# Mutating a nanobody against a DUF504 protein

The target is a DUF504 domain-containing protein from Thermofilum sp., and the sequence shown may be just one domain of it.

Target sequence: MAVSGARRNPLRNLLIRLVWDSSLNPGDYVISFRSRGAPSGVEAVRGDALEKVYLRGFEARVGGRVRYIPFHRVVEVRNEATGEVLYSSRKALEEK

Starting nanobody: QVQLVESGGGLVQAGGSLTLSCVASGRTSSLYQMGWFRQAPGKEREFVAAILLLDGITNYADSVKGRFTISRDDAKNTVYLQMNSLKPEETAVYYCAAGKTGRRHRGVDGYAYWGQGTQVTVSS

Predicted structure:
């Protein structure tokens, strides 16, 4: 069985840190992802809305509901307090 | 619905060791984190240690780092707390807790399920 591009996932590792690293302020981090429901095609959640991180995606609280977001839809993770971009994916933003 | 049952508490002399166990039963597949808290008489329940069930990543209160170890056995749905070099001020009821998310793993509000507790008494 071929596992293309999934053996290590720096996005997954970053999101686990946001959930569980008490030295971080997860509310400073903005996770942007593709969303057909958003007028701009992109939606965002903050790191303190993260609930669980799975092998290929994560759950976050958006409004009153927990939603599952696959990693391949994530465009960017940015620390809003410092301006640092910790993860970026041009492929997730591109149209085909 | 999840039930948690602690065991392994007891009387030990200062400098001694104990291992606590917590067995989870019921709908355990929904659990994401488990932890240990303790409460001395007249005090608030305080965080001791936690473990992230999928990844095995652990976190400890500063007061127990290097002396306590949280671990788990997935096959038995059991989490352990190995407590070494125990101090009299660690006398308390120790509670096992389980949560469905990774949020607030150091706070009581991060956990939906709780055991009844097991008494640990450390004598001088």
């Amino acid at each position: 069985m071929a596992v293309s591009g999934a053996r290590r996932n720096p996005l997954r590792n970053l999101l686990i840190r946001l959930v569980w690293d008490s030295s971080l302020n997860p509310g400073d981090y903005v996770i942007s992802f593709r969303s057909r429901g958003a007028p701009s095609g992109v939606e965002a959640v903050r790191g303190d809305a993260l609930e669980k991180v799975y092998l290929r995606g994560f759950e976050a609280r958006v409004g009153g509901r927990v939603r599952y977001i696959p990693f391949h839809r994530v465009v960017e993770v940015r620390n809003e307090a410092t301006g640092e971009v910790l993860y970026s994916s041009r492929k997730a933003l591109e149209e085909k | 619905q999840v039930q948690l049952v602690e065991s392994g508490g007891g009387l030990v002399q200062a400098g001694g060791s104990l291992t606590l166990s917590c067995v989870a039963s019921g709908r355990t597949s929904s659990l994401y984190q488990m932890g240990w808290f303790r409460q001395a008489p007249g005090k608030e329940r305080e965080f001791v240690a936690a473990i992230l069930l999928l990844d095995g990543i652990t976190n400890y209160a500063d007061s127990v780092k290097g002396r306590f170890t949280i671990s788990r056995d997935d096959a038995k749905n059991t989490v352990y707390l190995q407590m070494n070099s125990l101090k009299p001020e660690e006398t308390a009821v120790y509670y096992c807790a389980a949560g469905k998310t990774g949020r607030r793993h150091r706070g009581v509000d991060g956990y939906a399920y709780w055991g009844q507790g097991t008494q640990v008494t450390v004598s001088s």

The site combines helical residues of the target (including Arg12, Ile16, Val19, Trp20 and Asp48), a strand (Glu51, Lys52 and Val53) and nearby loops. The binder meets it with three loops, CDR1, CDR2 and CDR3. Numbering runs sequentially along each chain, without an antibody scheme.

All structures here, and all gains and losses in binding, are computed predictions that no experiment has checked. Mutations are always in the binder, and each variant is built on and compared with the current lead, initially the starting nanobody.

## 1. What does Tyr32Trp do?

Tyr32, in CDR1, rests against target Lys52 and hydrogen-bonds to the backbone of target Val53.

The mutation is predicted to diminish binding, and the variant has no reliable modelled position. Losing the tyrosine hydroxyl may cost the hydrogen bond in this setting.

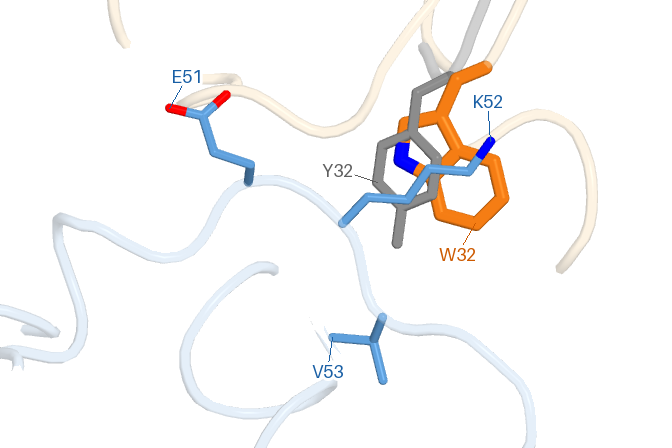
Tyr32Trp beside target Glu51, Lys52 and Val53, with the old side chain gray, the new one orange and target residues blue. The close-ups each come from a single predicted structure, whose polar contacts are dashed; only those that persist from model to model count as bonds in the text.

## 2. How does Asp55Glu fare?

Asp55, in CDR2, forms a salt bridge with target Arg12.

Lengthening it is computed to be strongly unfavorable, and the complex becomes uncertain. The charge is unchanged, so the extra reach may fit poorly with these particular neighbors.

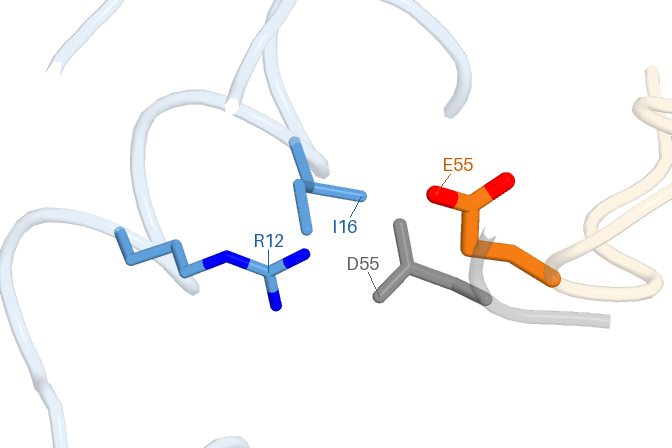
Asp55Glu near target Arg12 and Ile16.

## 3. What follows from Leu54Lys and Gly102Met?

Leu54, in CDR2, lies against target Tyr54. Gly102, in CDR3, makes a backbone-to-backbone hydrogen bond with target Glu51.

The pair is predicted to boost binding, and this variant becomes the current lead. Met102 keeps the backbone bond, adds one to target Trp20, and nestles against target Val19, Leu50 and Val53. Lys54 has no lasting contact. Elsewhere, binder Ser30 and Gln33 lose hydrogen bonds, while binder Asn59 gains one to the backbone of target Trp20. Methionine plausibly fills a hydrophobic space that glycine leaves empty, though neither mutation is tested alone.

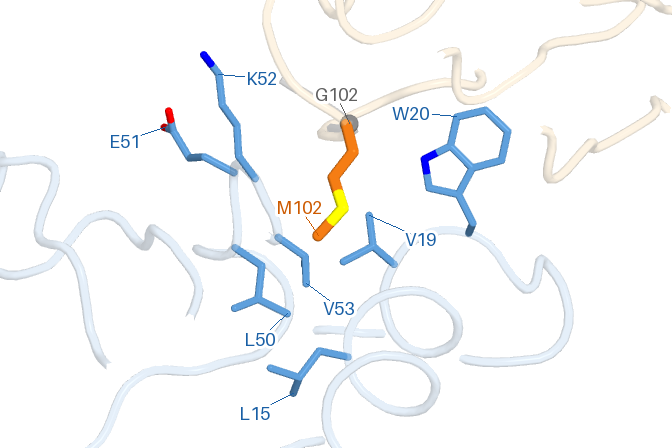
Gly102Met among target Val19, Trp20, Leu50, Glu51 and Val53.

## 4. What about Lys54Arg, Thr101Asp and Met102Tyr?

Lys54 has no stable partner, Thr101 touches target Glu51, and Met102 contacts target Val19, Leu50 and Val53.

Predicted binding diminishes sharply, with no dependable placement. Aspartate could repel target Glu51, and a rigid tyrosine could crowd the space methionine occupies, but these effects cannot be separated.

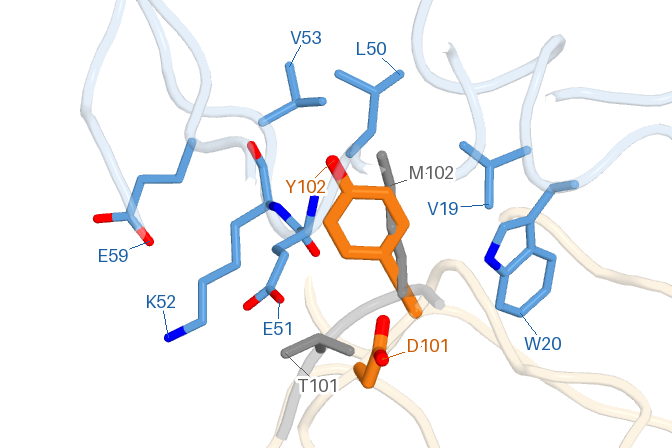
Met102Tyr and Thr101Asp overlaid on the earlier design's pose, near target Val19, Trp20, Glu51 and Val53.

## 5. How do Ala50Lys, Ile51Trp and Met102Ala combine?

In CDR2, Ala50 sits against target Trp20, which binder Ile51 only grazes. Met102 lies between the target's helix and strand.

The combination is computed to be highly unfavorable and yields no trustworthy complex. It puts charge and bulk near target Trp20 while removing most of the side chain at binder position 102, and either could be costly.

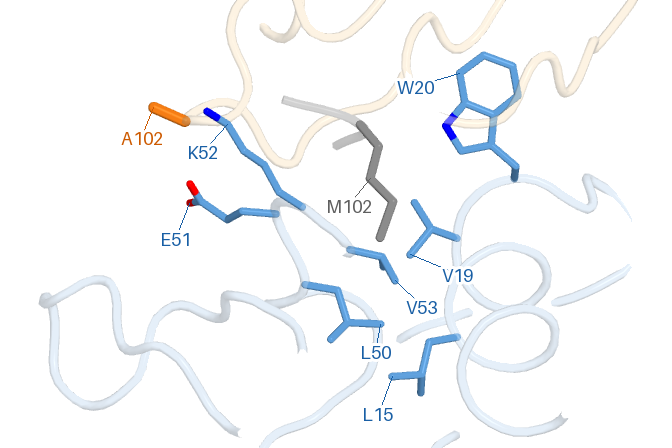
Met102Ala superimposed on the earlier design's pose, among target Val19, Trp20, Leu50 and Val53.

## 6. What comes of Gln33Ala, Asp55Glu and His105Phe?

Gln33 in CDR1 and His105 in CDR3 both lean on target Trp20, and His105 hydrogen-bonds to its backbone. Asp55 pairs with target Arg12.

Together the mutations are predicted to diminish binding. Glu55 keeps the salt bridge and reaches target Ile16, while Ala33 hardly meets target Trp20. Phe105 contacts target Val19 and Trp20, but its ring cannot donate the hydrogen bond, and binder Met102 also loses its bond to that tryptophan. These losses may outweigh the added packing.

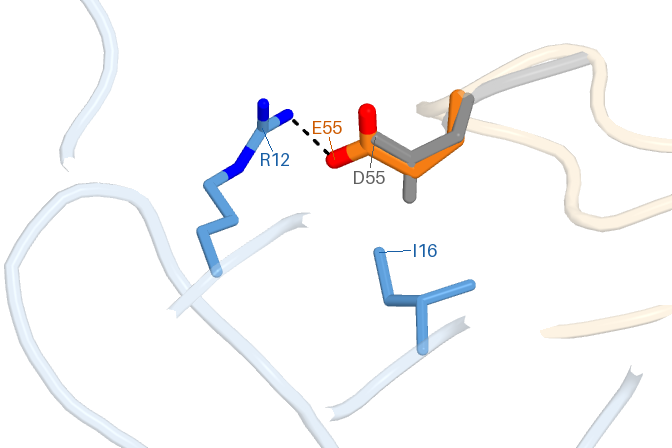
Asp55Glu alongside target Arg12 and Ile16.

## 7. What is the effect of Leu52Gln?

Leu52, in CDR2, lies against target Ile16 and Trp20.

This mutation is predicted to diminish binding greatly, leaving the binder's position unresolved. A polar amide probably suits this hydrophobic surface poorly, since burying it sheds water without an obvious replacement partner.

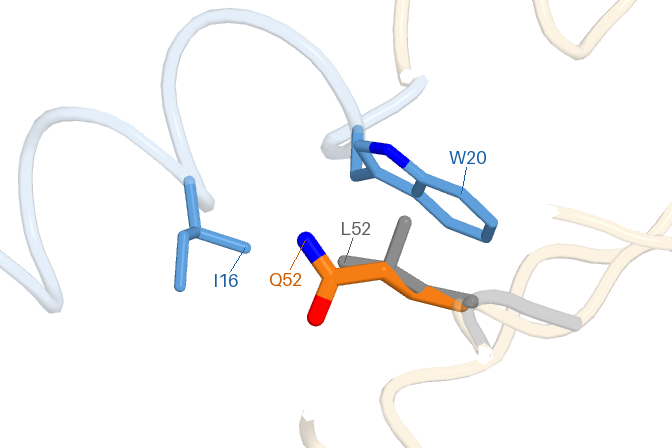
Leu52Gln next to target Ile16 and Trp20.

## 8. Where do Tyr32Phe, Ile51Val and Leu52Gly lead?

Tyr32 engages target Lys52 and the backbone of target Val53. Ile51 skims target Trp20, and Leu52 covers target Ile16 and Trp20.

The computed result is very unfavorable, with no credible binding position. All three mutations remove atoms. The missing leucine side chain and tyrosine hydroxyl are both reasonable suspects.

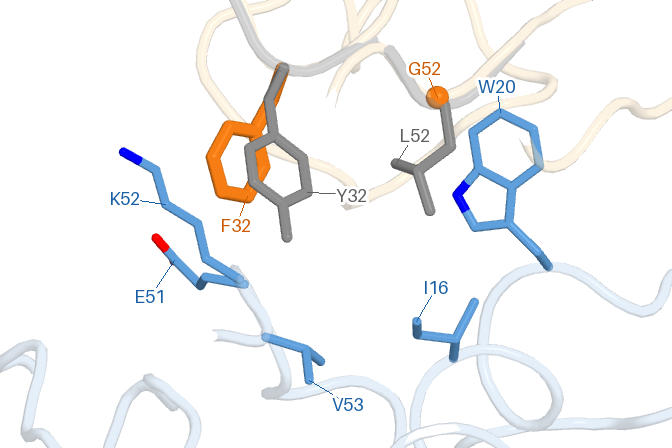
Tyr32Phe and Leu52Gly placed on the earlier design's pose, near target Ile16, Trp20, Lys52 and Val53.

## 9. What happens with Leu52Met?

Here the leucine touching target Ile16 and Trp20 gives way to an unbranched side chain.

Predicted binding is essentially unchanged, and the current lead stays. Met52 keeps both contacts, although binder His105 loses its hydrogen bond. Similar size and hydrophobicity probably let methionine stand in for leucine.

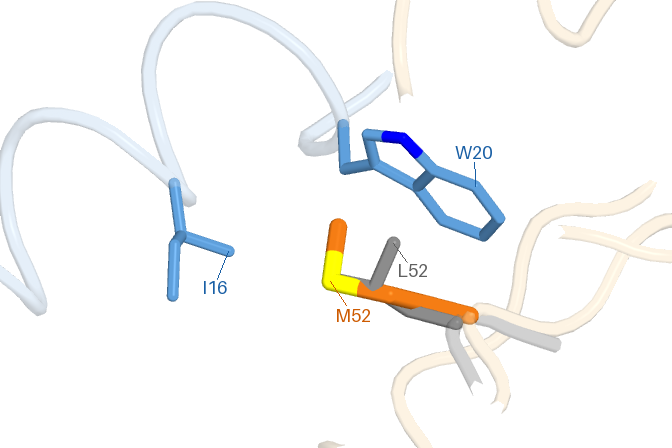
Leu52Met beside target Ile16 and Trp20.

## 10. How does Asp55Ser pair with Ile57Leu?

Asp55 bridges to target Arg12, while Ile57, also in CDR2, only brushes target Ile16 and Trp20.

The pair is computed to be unfavorable. Leu57 settles onto target Trp20, but Ser55 finds no steady partner, and binder Leu52, His105 and Arg106 lose contacts. The vanished salt bridge is a likely contributor.

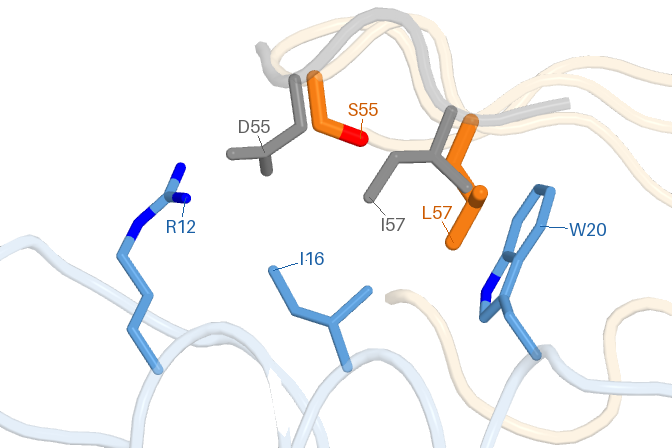
Ile57Leu and Asp55Ser with target Arg12, Ile16 and Trp20.

## 11. What do Ala50Asn, Leu52Ile and Arg106Asn do?

Ala50 and Leu52 both contact target Trp20, with Leu52 also reaching target Ile16. Arg106, in CDR3, touches target Ser22.

A steep drop in binding is predicted, and no convincing complex emerges. Asparagine adds polarity beside the tryptophan ring, and isoleucine branches closer to the backbone than leucine. Either might disturb the fit.

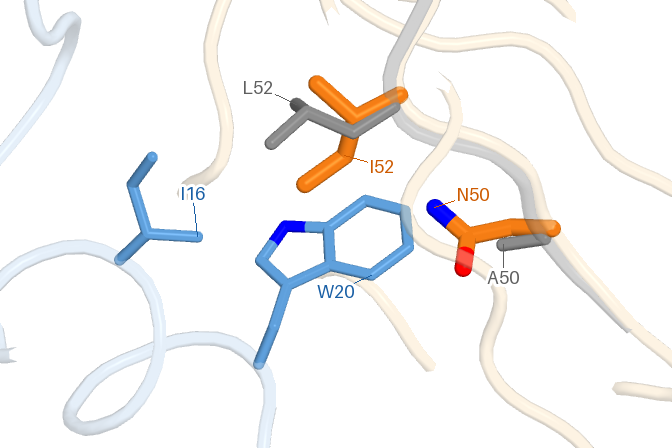
Leu52Ile and Ala50Asn overlaid on the earlier design's pose, by target Ile16 and Trp20.

## 12. How do Leu52Ile, Thr58Ser and Asn59Phe fare?

All three residues border target Trp20. Leu52 and Asn59 rest on it, Asn59 hydrogen-bonds to its backbone, and Thr58 is marginal.

This set is computed to be strongly unfavorable, with the binder's placement in doubt. Phenylalanine cannot replace the amide's hydrogen bond. Leu52Ile, shared with the previous variant, is also suspect but is never isolated.

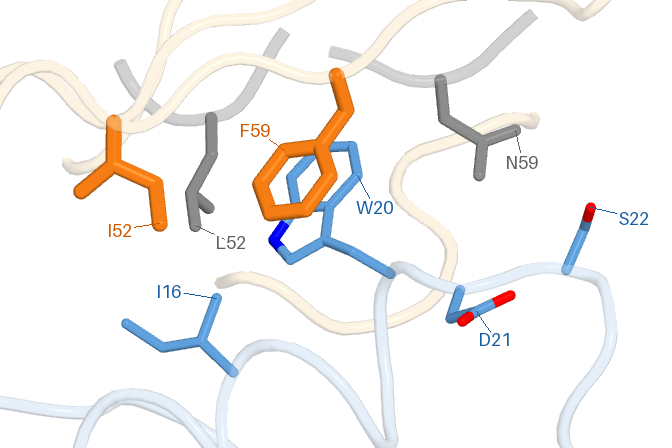
Asn59Phe and Leu52Ile near target Ile16, Trp20, Asp21 and Ser22.

## 13. What results from Lys100His and Arg103Gln?

In CDR3, Lys100 scarcely reaches target Lys52. Arg103 hydrogen-bonds to the backbone of target Asp48 and lies along target Leu50 and Glu51.

The mutations are predicted to diminish binding severely, and no position is modelled with confidence. Glutamine may lack the reach and positive charge that suit this acidic stretch, though Lys100His could contribute too.

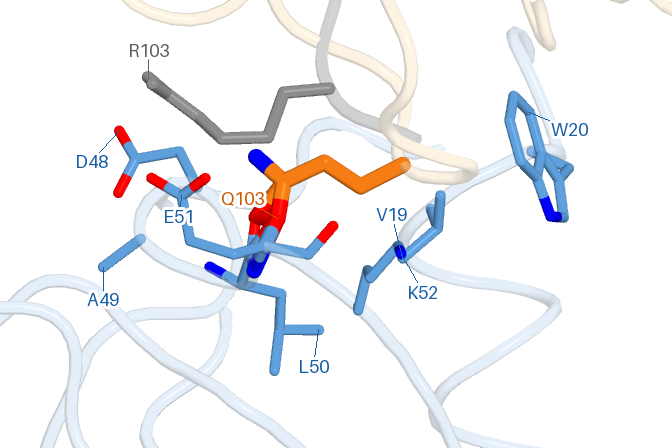
Arg103Gln beside target Asp48, Ala49, Leu50 and Glu51.

## 14. What does Asp55Glu do alone in the current lead?

Asp55 still pairs with target Arg12, now in a binder carrying Lys54 and Met102.

The mutation is again computed to be highly unfavorable, without a reliable complex. Glutamate does form the bridge in variant 6, so its fit may depend on the rest of the binder.

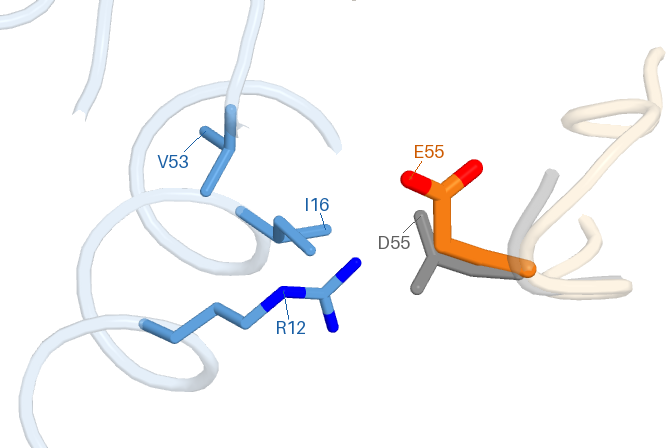
Asp55Glu superimposed on the earlier design's pose, with target Arg12, Ile16 and Val53.

## 15. What is the effect of His105Trp?

His105 rests on target Trp20 and hydrogen-bonds to its backbone.

The mutation is predicted to boost binding greatly, making this variant the current lead. Trp105 spreads across target Val19, Trp20 and Ser22 and hydrogen-bonds to the backbone of Val19. Binder Ile57 gains contact with target Trp20, while binder Arg106 leaves target Ser22. Tryptophan probably helps by offering both a broad ring and a hydrogen-bond donor, which phenylalanine lacks.

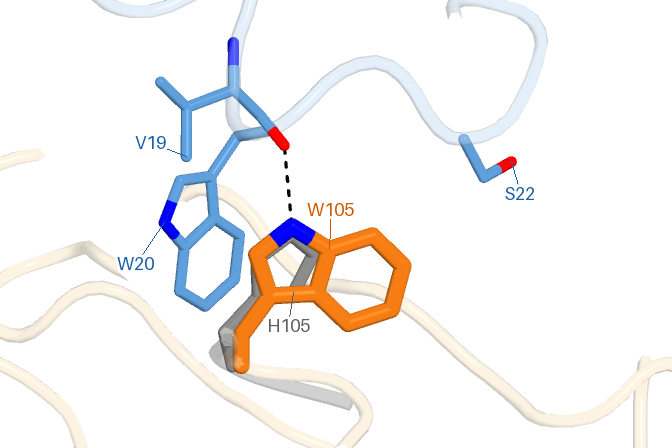
His105Trp with target Val19, Trp20 and Ser22.

## 16. How do Tyr32Trp, Asp55Glu and Arg104Gly combine?

Tyr32 contacts target Lys52 and the backbone of target Val53, and Asp55 bridges to target Arg12. Arg104, in CDR3, has no consistent partner.

The combination is computed to be favorable and becomes the current lead. Trp32 gives up the hydrogen bond but covers target Lys52, Val53 and Tyr54. Glu55 bridges to both target Arg8 and Arg12 and touches target Ile16. Gly104 makes no steady contact, and binder Met102 trades target Leu50 for Lys52.

Tyr32Trp and Asp55Glu are each predicted to diminish binding alone in earlier designs. Trp105 or a more flexible CDR3 may now accommodate them, but no single mutation can take the credit.

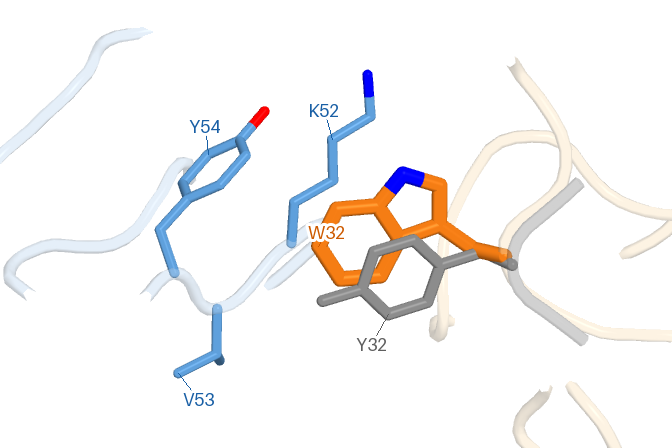
Tyr32Trp beside target Lys52, Val53 and Tyr54.

## 17. What happens with Arg103His?

Arg103 still bonds to the backbone of target Asp48 and runs along target Leu50 and Glu51.

Predicted binding diminishes drastically, and the complex is left uncertain. Histidine is shorter and mostly uncharged, so it probably cannot reproduce these interactions.

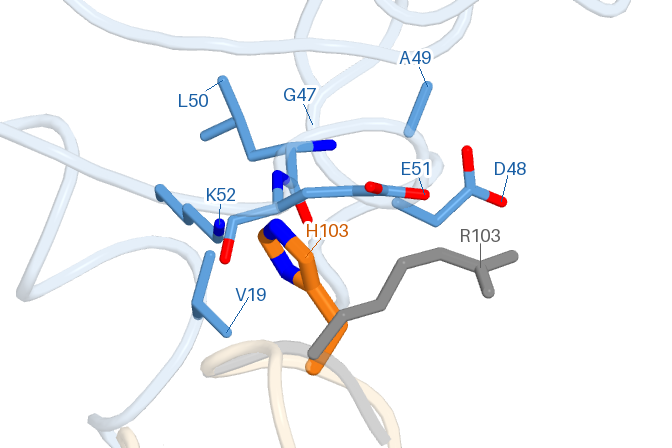
Arg103His placed on the earlier design's pose, near target Asp48, Leu50 and Glu51.

## 18. What follows from Ile57Met and Arg103Tyr?

Ile57 lies against target Trp20, and Arg103 spans target Asp48, Leu50 and Glu51.

This pair is computed to be unfavorable. Met57 preserves its contact, but Tyr103 merely touches target Asp48, without the hydrogen bond. Binder Asn59 and Trp105 also lose some packing. Removing arginine is the likelier cause, consistent with the other mutations there.

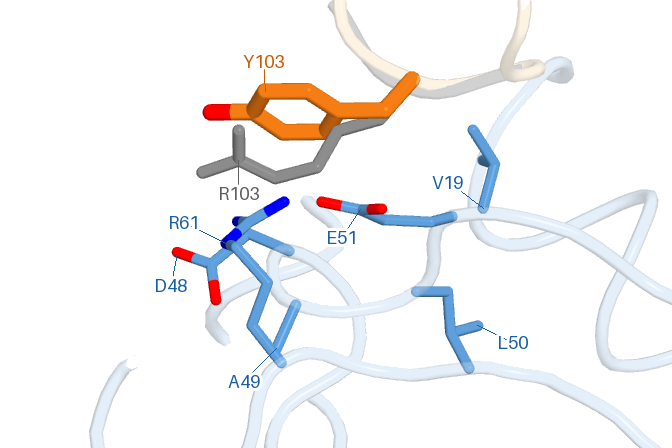
Arg103Tyr near target Asp48, Leu50, Glu51 and Arg61.

## What does this target want from a binder?

The best design overall is variant 16, carrying Tyr32Trp, Leu54Lys, Asp55Glu, Gly102Met, Arg104Gly and His105Trp. Its interface is modelled confidently, and it is predicted to bind far better than the starting nanobody.

Final sequence: QVQLVESGGGLVQAGGSLTLSCVASGRTSSLWQMGWFRQAPGKEREFVAAILLKEGITNYADSVKGRFTISRDDAKNTVYLQMNSLKPEETAVYYCAAGKTMRGWRGVDGYAYWGQGTQVTVSS

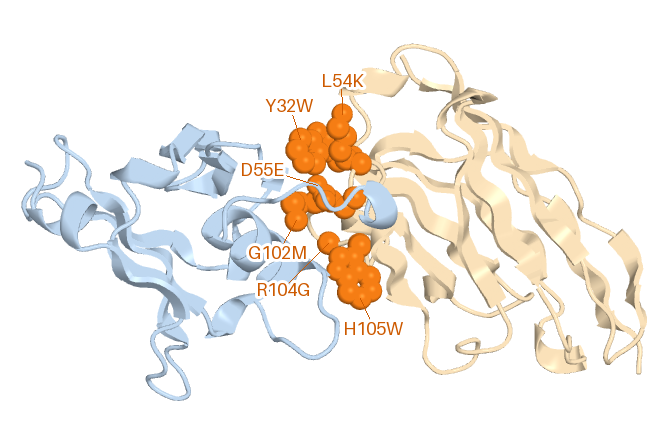
The whole final complex, with the target pale blue, the binder pale orange and side chains that differ from the start as orange spheres.

The predictions favor surrounding target Trp20, which binder Gln33, Ala50, Leu52, Ile57, Asn59, Met102 and Trp105 all touch. Tryptophan at binder position 105 has the clearest support. Models also favor leucine or methionine at 52 and a flexible hydrophobic side chain at 102, whose backbone pairs with target Glu51. Small Ala50 and hydrogen-bonding Asn59 appear worth keeping, though they change only alongside other residues.

Around this core, the predictions favor arginine at binder position 103, an acid at 55 facing target Arg12, and an aromatic ring at 32 over target Lys52. Glu55 and Trp32 come out ahead only together, with Gly104 and Trp105 present.

The predictions argue against a polar residue at binder position 52, replacing Arg103, or removing the charge at 55. They also warn against assuming that a mutation behaves alike in every design.